# Two Helices on a Restriction Endonuclease: Reading an Interface Residue by Residue

## The starting design and how it sits

The target is a restriction endonuclease, a member of a family of enzymes that cut DNA; the sequence shown may be only one domain of it. The binder is a 68-residue helical miniprotein. Every structure and every effect on binding described here is the output of a prediction model, not of a laboratory test.

Target sequence: MMILTHAIPDIVDYKKFKIQEKLKNEVWHFVNQHNIGNRFEFNGTKEQQFVGLIGEIMVKRLFGLDHKFKNGFDGGFDLVYKGLKIDVKTMGRNVDVKDYFVNNFVAHQSKFDCDIYIFCSLNKRKNELTVCGYLSKKELLKLAILHKKGDKRNRTNGTSFIMKTDNYEIENKKLKNIENLFYYLPKI

Starting design: MKKKEIAYLLIKWLLKQLDESNIEPEIRRVHRRAVRRLGRYLKSGKLTPEETIEIALEINKIHEANLN

Predicted complex (target, then binder):
Amino acid sequence: MMILTHAIPDIVDYKKFKIQEKLKNEVWHFVNQHNIGNRFEFNGTKEQQFVGLIGEIMVKRLFGLDHKFKNGFDGGFDLVYKGLKIDVKTMGRNVDVKDYFVNNFVAHQSKFDCDIYIFCSLNKRKNELTVCGYLSKKELLKLAILHKKGDKRNRTNGTSFIMKTDNYEIENKKLKNIENLFYYLPKI
Amino acid sequence: MKKKEIAYLLIKWLLKQLDESNIEPEIRRVHRRAVRRLGRYLKSGKLTPEETIEIALEINKIHEANLN
């Protein structure tokens, strides 16, 4: 498998997409109508579910893929592009992204079958989705900081907390430019 | 006609399709930038003409999917 990586990641040129009101309404309708078994497959709050679906849908549009609303676990990835199994992780925020902002996810999720993680940020005040970049799973496991359950963490405001789960953390500045995926040439 | 010339013509054609389309502007900008960079990779030899044509045709399929 050969992936072209000639483009240097351009962290300051994030791909921003304005979220149309029609899309927001469709996603909220789905989330509210389904009460998606909050303990089974989609364990986040309704707001977290909304944020995740917006990210997934917008990334699918970027790659010319249609989205179908479905209940249920889908094998640990959101889309397939050129045979790559891609999972989209979206953080909800109220500000524009910075290259030092951290993306995190529960480490157990790295056992799911996927090749690529795409990280997004939803600015909820501006209704803008930013595609921050991607890493392969192999690259993520090498570059991310793993914080283990039970570790004490300090917040910048001086308070602290104890990790409830193992989490991977990766800063936006370490991500690769999403445009590189267009140049991926799958093996025959 | 040589494949390198075909690849350049395909790139120019695809840029015109993107520029004339009514797709979401931010998606058009990303795709347009990807196609322009594809041209630079062809010129520098980082991509063969065959690879360039394959990638350009795939971007066109993405574009056509977004026209709906």
């Amino acid at each position: 498998m050969m992936i072209l990586t000639h483009a240097i990641p351009d962290i300051v040129d994030y791909k921003k997409f304005k979220i149309q009101e029609k899309l927001k309404n469709e996603v909220w309708h789905f989330v509210n109508q389904h009460n998606i078994g909050n303990r089974f497959e989609f364990n986040g709050t309704k707001e977290q579910q909304f944020v995740g679906l917006i990210g997934e849908i917008m990334v699918k549009r970027l790659f010319g893929l249609d989205h179908k609303f479905k209940n249920g676990f889908d094998g640990g990835f959101d889309l397939v592009y050129k045979g790559l199994k891609i999972d989209v992780k979206t953080m909800g925020r109220n500000v524009d992204v910075k290259d030092y902002f951290v993306n995190n996810f529960v480490a157990h999720q790295s056992k799911f079958d996927c090749d690529i993680y795409i990280f997004c940020s939803l600015n909820k005040r501006k209704n803008e989705l930013t595609v921050c970049g991607y890493l392969s799973k192999k690259e993520l496991l090498k570059l991310a900081i793993l914080h283990k359950k039970g570790d004490k963490r300090n917040r910048t405001n001086g308070t602290s907390f104890i990790m409830k789960t193992d989490n991977y953390e990766i800063e936006n500045k370490k991500l690769k430019n999403i445009e590189n995926l267009f140049y991926y040439l799958p093996k025959i | 006609m040589k494949k390198k010339e075909i690849a350049y013509l395909l790139i120019k054609w695809l840029l015109k399709q993107l520029d004339e389309s009514n797709i979401e502007p931010e998606i058009r900008r990303v795709h347009r930038r990807a196609v322009r960079r594809l041209g630079r990779y062809l010129k520098s030899g980082k991509l063969t003409p065959e690879e360039t044509i394959e990638i350009a045709l795939e971007i066109n399929k993405i574009h056509e999917a977004n026209l709906n």

The binder lays two helices on the target. Helix 2 supplies I27 and V30, which sit on the target's F17, and A34, which rests on the target's F182. On the same helix, H31 hydrogen-bonds through its side chain to the backbone of the target's L62, and two arginines, R33 and R37, form salt bridges with acidic target residues. Helix 3 runs alongside. Its I55 meets the target's Y183 and L185, its I59 meets F182, and its I62 reaches F63, Y81 and F182. The interface is therefore a greasy core with charged pairs around it. Each variant below is compared with the best design so far, which at the outset is this one.

## Helix 2 and helix 3 around F17 and F182

The first swap is I27R, on helix 2. I27 is a hydrophobic side chain lying against the target's F17 and R61.

It is I27R whose consequences for binding are reported here: binding is predicted to worsen, and by a wide margin. The starting design stays in place. The model no longer settles on a confident placement for the complex, so there are no new contacts to read. A likely reason is charge: arginine puts a positive group beside the target's own R61 and gives up a greasy contact with F17.

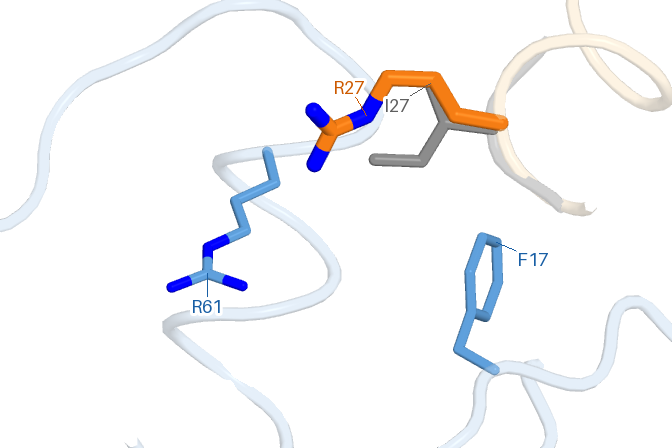
Close-up of I27R laid onto the earlier design's pose, with the old side chain in gray, the new one in orange and the target's F17 and R61 in blue. Throughout, dashed lines are the polar contacts of just the one model drawn; the text goes by what most predictions agree on, which may be fewer bonds.

The next variant joins two swaps, R33M + E58T. R33, on helix 2, forms salt bridges with the target's D13 and E179, although the target's K15, of like charge, is close by. E58, on helix 3, lies against the target's K82.

The R33M + E58T variant should bind the target far less tightly than the best design so far, which is kept. Again the modelled complex is too uncertain to yield contacts. Both swaps remove a charge that faces an opposite charge on the target, which may be the cause, but the pair cannot show which loss matters more.

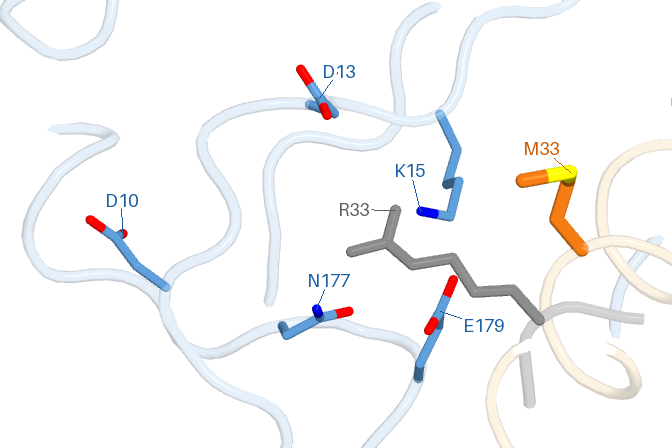
Close-up of R33M, with the target's D10, D13, K15, N177 and E179.

I62V is a much gentler change. I62, on helix 3, fills a space among the target's F63, Y81 and F182, and valine is the same kind of side chain, shorter by one carbon.

Entry note: the I62V variant of this binder is predicted to bind the target far less tightly than the best design so far, and it is set aside. No trustworthy pose comes with it. Valine fills less of the space between the aromatic rings, but so large a predicted effect from one carbon is not fully explained by the contacts.

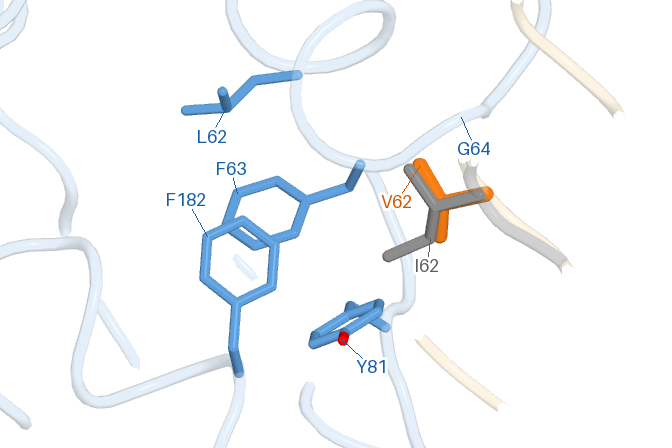
Close-up of I62V laid onto the earlier design's pose, with the target's L62, F63, G64, Y81 and F182.

A34R returns to helix 2. A34 is small enough to lie close against the target's F182, and its backbone hydrogen-bonds to Y183.

In terms of binding the target, A34R presumably makes the binder far inferior to the best design so far, so alanine remains. The model offers no dependable position for the new arginine. Size is the probable reason: a long side chain has to fit where the helix and the target nearly meet. The nearby E179 could in principle attract it, but that evidently does not compensate in the prediction.

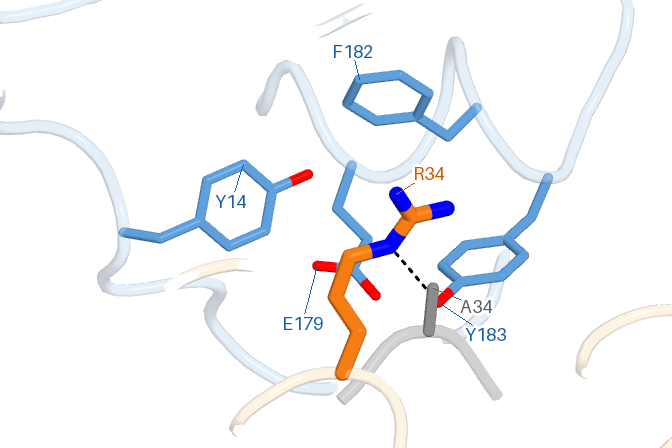
Close-up of A34R, with the target's Y14, E179, F182 and Y183.

## Helix 3 along K82 and L185

E58D changes one acid for another. E58 lies against the target's K82 without forming a salt bridge in the model.

It is E58D whose consequences for binding are reported here: binding is predicted to improve. This variant becomes the best design so far, and D58 is carried forward. D58 still touches K82 and now forms a salt bridge with it. The shorter acid keeps the negative charge and seems to pair better with the lysine.

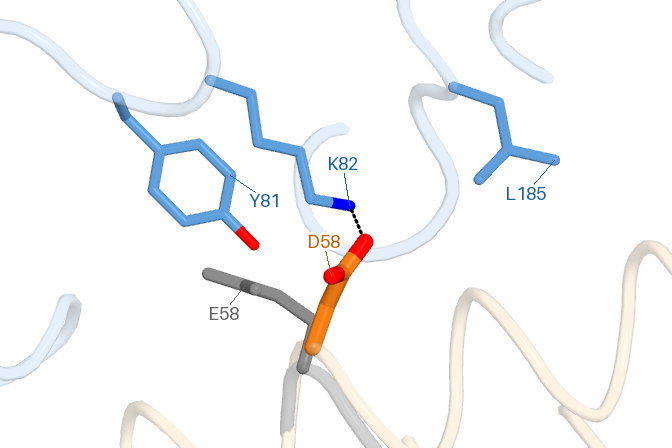
Close-up of E58D, with the target's Y81, K82 and L185.

I55L, one turn earlier on helix 3, exchanges two hydrophobic side chains of equal size. I55 rests on the target's Y183 and L185.

The I55L variant should bind the target about as well as the best design so far, which is retained unchanged. L55 touches the same two residues, though V30 loses its modelled contact with F17. Leucine's similar bulk and greasiness probably explain why little changes overall.

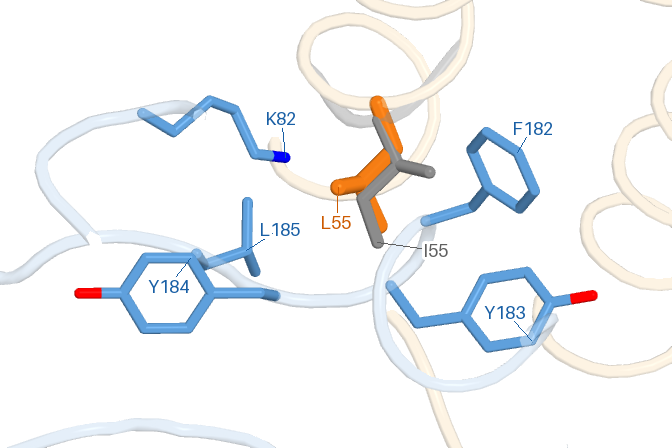
Close-up of I55L, with the target's K82, F182, Y183, Y184 and L185.

## The acidic pocket and the floor at F182

E24K + R33K changes two charged residues. E24, in the loop before helix 2, forms a salt bridge with the target's R61. R33 pairs with D13 and E179, as before.

Entry note: the E24K + R33K variant of this binder is predicted to bind the target far less tightly than the best design so far, which keeps both original residues. The model finds no pose it can vouch for. E24K reverses a charge and sets lysine against R61, a plausible source of repulsion. R33K keeps the positive charge, so its share of the loss, if any, is unclear.

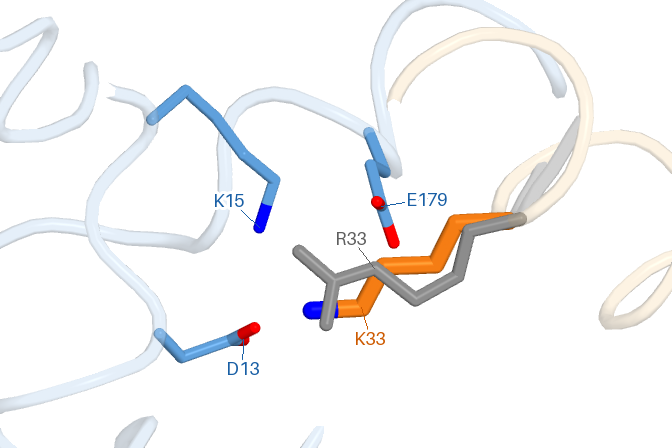
Close-up of R33K laid onto the earlier design's pose, with the target's D13, K15 and E179.

A34H + E54A revisits A34, lying against F182, and also alters E54, a helix 3 residue that touches the target's L185.

In terms of binding the target, A34H + E54A presumably makes the binder far inferior to the best design so far, and neither swap is adopted. No contacts can be read with confidence. Histidine is much larger than alanine, so crowding against F182 is a reasonable suspicion, in keeping with A34R. The contribution of E54A remains unknown.

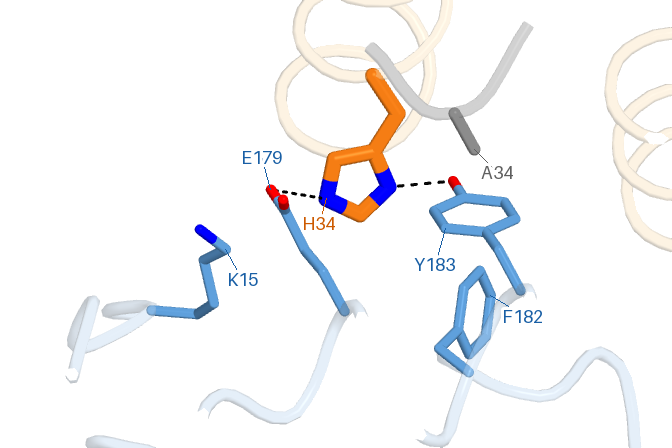
Close-up of A34H, with the target's K15, E179, F182 and Y183.

## The seat of V30 and its helix 3 neighbours

V30 is the most connected residue on helix 2, touching the target's K15, F17, L62 and F182. V30M keeps it hydrophobic but makes it longer.

It is V30M whose consequences for binding are reported here: binding is predicted to worsen greatly, and valine stays. The complex loses its confident arrangement. Since methionine is also greasy, the likelier problem is its extra length in a space that suits a compact side chain.

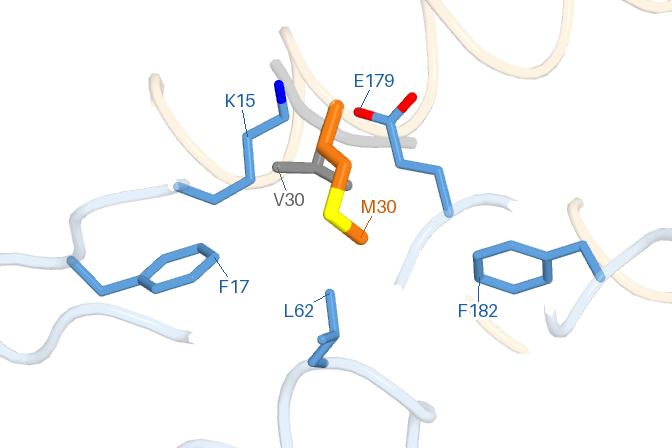
Close-up of V30M, with the target's K15, F17, L62, E179 and F182.

V30D tests the same position, and the same four contacts, with a small, charged residue.

The V30D variant should bind the target far less tightly than the best design so far, which is again unchanged. There is no reliable pose to examine. Aspartate is poorly suited to the company of F17, L62 and F182, and the nearby K15 apparently does not offset the cost of placing a charge there.

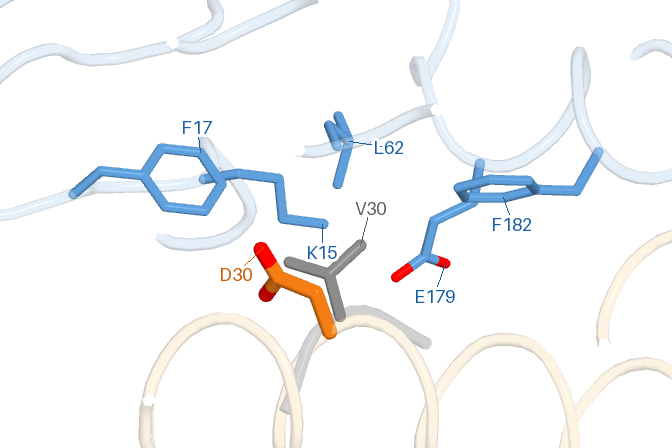
Close-up of V30D laid onto the earlier design's pose, with the target's K15, F17, L62, E179 and F182.

I55Y goes back to the helix 3 residue that lies on Y183 and L185, this time with a large aromatic ring.

Entry note: the I55Y variant of this binder is predicted to bind the target far less tightly than the best design so far, so I55 is kept. The model cannot place the variant with any assurance. Tyrosine is bulkier than isoleucine and leucine and carries a polar hydroxyl; size is the simplest explanation, given that leucine is tolerated.

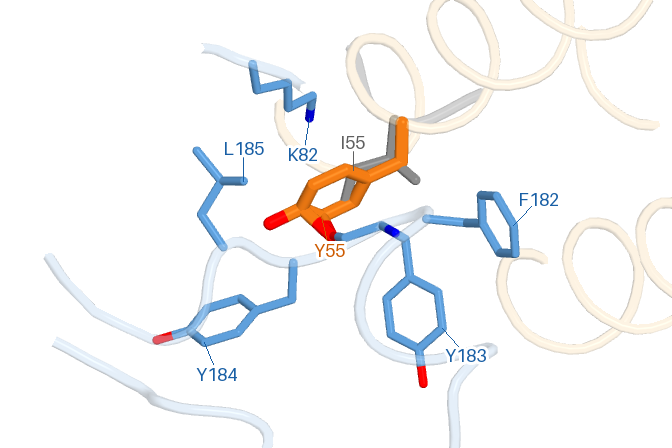
Close-up of I55Y, with the target's K82, F182, Y183, Y184 and L185.

V30T + N66D pairs a polar replacement for V30 with a change near the end of helix 3, where N66 makes only slight contact with the target's R61 and G64.

In terms of binding the target, V30T + N66D presumably makes the binder far inferior to the best design so far, which is carried on as it was. Its new contacts cannot be trusted. Threonine nearly matches valine in size but adds a hydroxyl, so polarity in a greasy setting may be to blame. N66D was not tried separately, so this stays tentative.

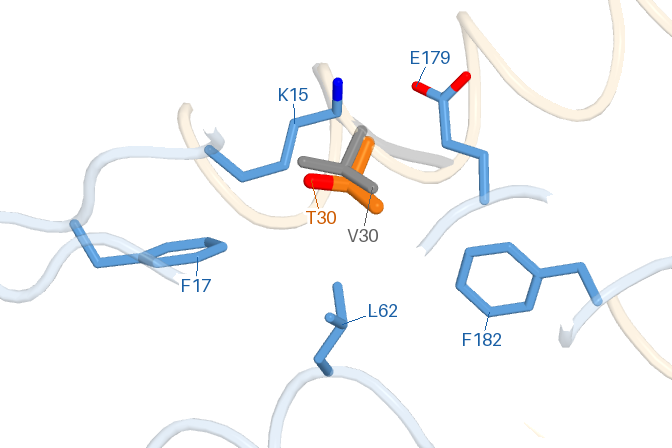
Close-up of V30T laid onto the earlier design's pose, with the target's K15, F17, L62, E179 and F182.

V30Q + I62M alters both helices at once: V30 in its four-residue seat, and I62 among F63, Y81 and F182.

It is V30Q + I62M whose consequences for binding are reported here: binding is predicted to worsen severely, and both original residues remain. No confident complex emerges. Glutamine is longer and more polar than valine, while methionine changes the shape of the I62 contact. Either could be responsible.

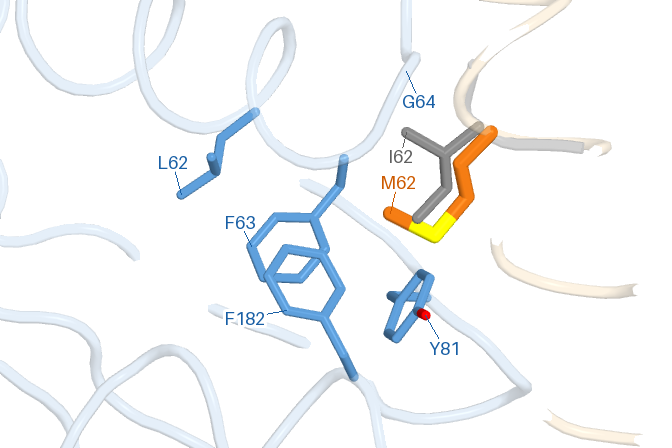
Close-up of I62M laid onto the earlier design's pose, with the target's L62, F63, G64, Y81 and F182.

## The acidic rim at E179

R37Q removes a charge from helix 2. R37 forms a salt bridge with the target's E179.

The R37Q variant should bind the target about as well as the best design so far, which nonetheless keeps its arginine. Q37 gives up the salt bridge and lies against Y183 instead. That new contact may make up for the lost charge pair.

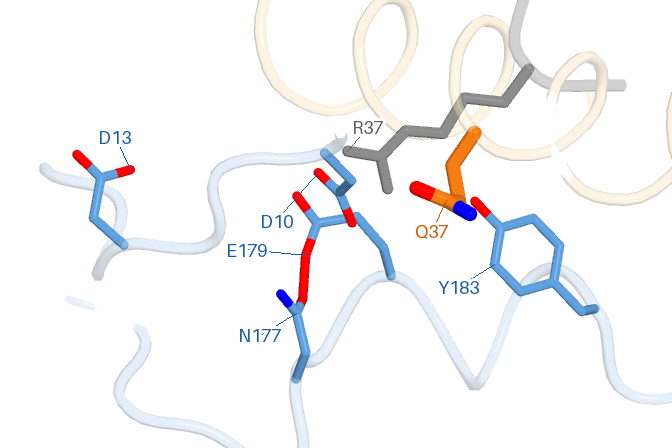
Close-up of R37Q, with the target's D10, D13, N177, E179 and Y183.

R37E reverses the charge at the same position, again in place of the salt bridge with E179.

Entry note: the R37E variant of this binder is predicted to bind the target less tightly than the best design so far, and R37 stays. E37 keeps only a glancing contact with Y183. A negative side chain near E179 probably meets repulsion, which neutral glutamine avoids.

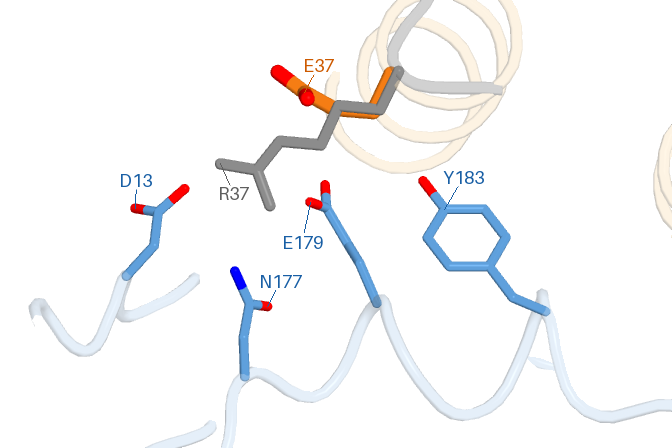
Close-up of R37E, with the target's D13, N177, E179 and Y183.

## Helix 2 against L62 and Y183

H31Y + Y41M changes two helix 2 residues. H31 hydrogen-bonds to the backbone of the target's L62 and touches F182. Y41 lies on Y183.

In terms of binding the target, H31Y + Y41M presumably makes the binder superior to the best design so far, and both swaps are carried forward. Y31 keeps the hydrogen bond and the F182 contact and adds one with L62; M41 still lies on Y183. The gain comes despite the modelled loss of E24's salt bridge with R61 and of I27's contact with R61. Tyrosine's larger aromatic surface may help, but the two swaps were never separated.

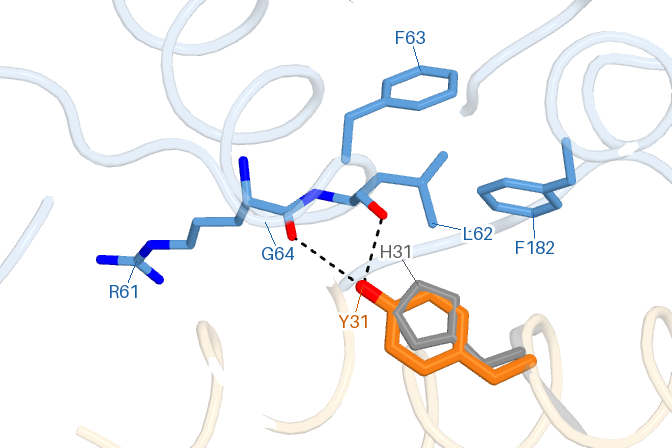
Close-up of H31Y, with the target's R61, L62, F63, G64 and F182.

## The overall best, and what this target wants

The overall best design is the start with E58D, H31Y and Y41M, and it is predicted to bind far more tightly than the start.

Final design: MKKKEIAYLLIKWLLKQLDESNIEPEIRRVYRRAVRRLGRMLKSGKLTPEETIEIALDINKIHEANLN

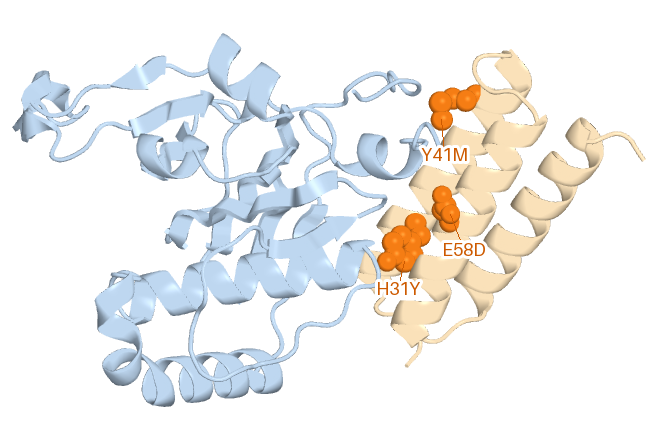
The whole final complex, with the target in pale blue, the binder in pale orange and the side chains that differ from the start as orange spheres.

The predictions favor a compact, greasy center. Position 30 should stay valine: longer methionine and charged aspartate both fail alone, and threonine and glutamine fail in company. Position 27 should remain hydrophobic against F17, since arginine is rejected. Position 34 should be small, as alanine is; arginine fails there, and histidine fails alongside another swap. Isoleucine is the safe choice at position 62, where even valine is costly. Position 55 accepts isoleucine or leucine but not tyrosine.

Around that center, charge should complement the target. A short acid at position 58 suits K82. Arginine at position 33 faces D10, D13 and E179 in the final model and is best kept, though both of its replacements came with a second swap. Position 37 tolerates arginine or neutral glutamine, but an acid there sits badly with E179. Tyrosine at 31 and methionine at 41 are favored as a pair, with their separate worth unknown.

What to avoid, then, is extra bulk at 34 and 55, polarity or added length at 30, and any charge that faces its own kind on the target.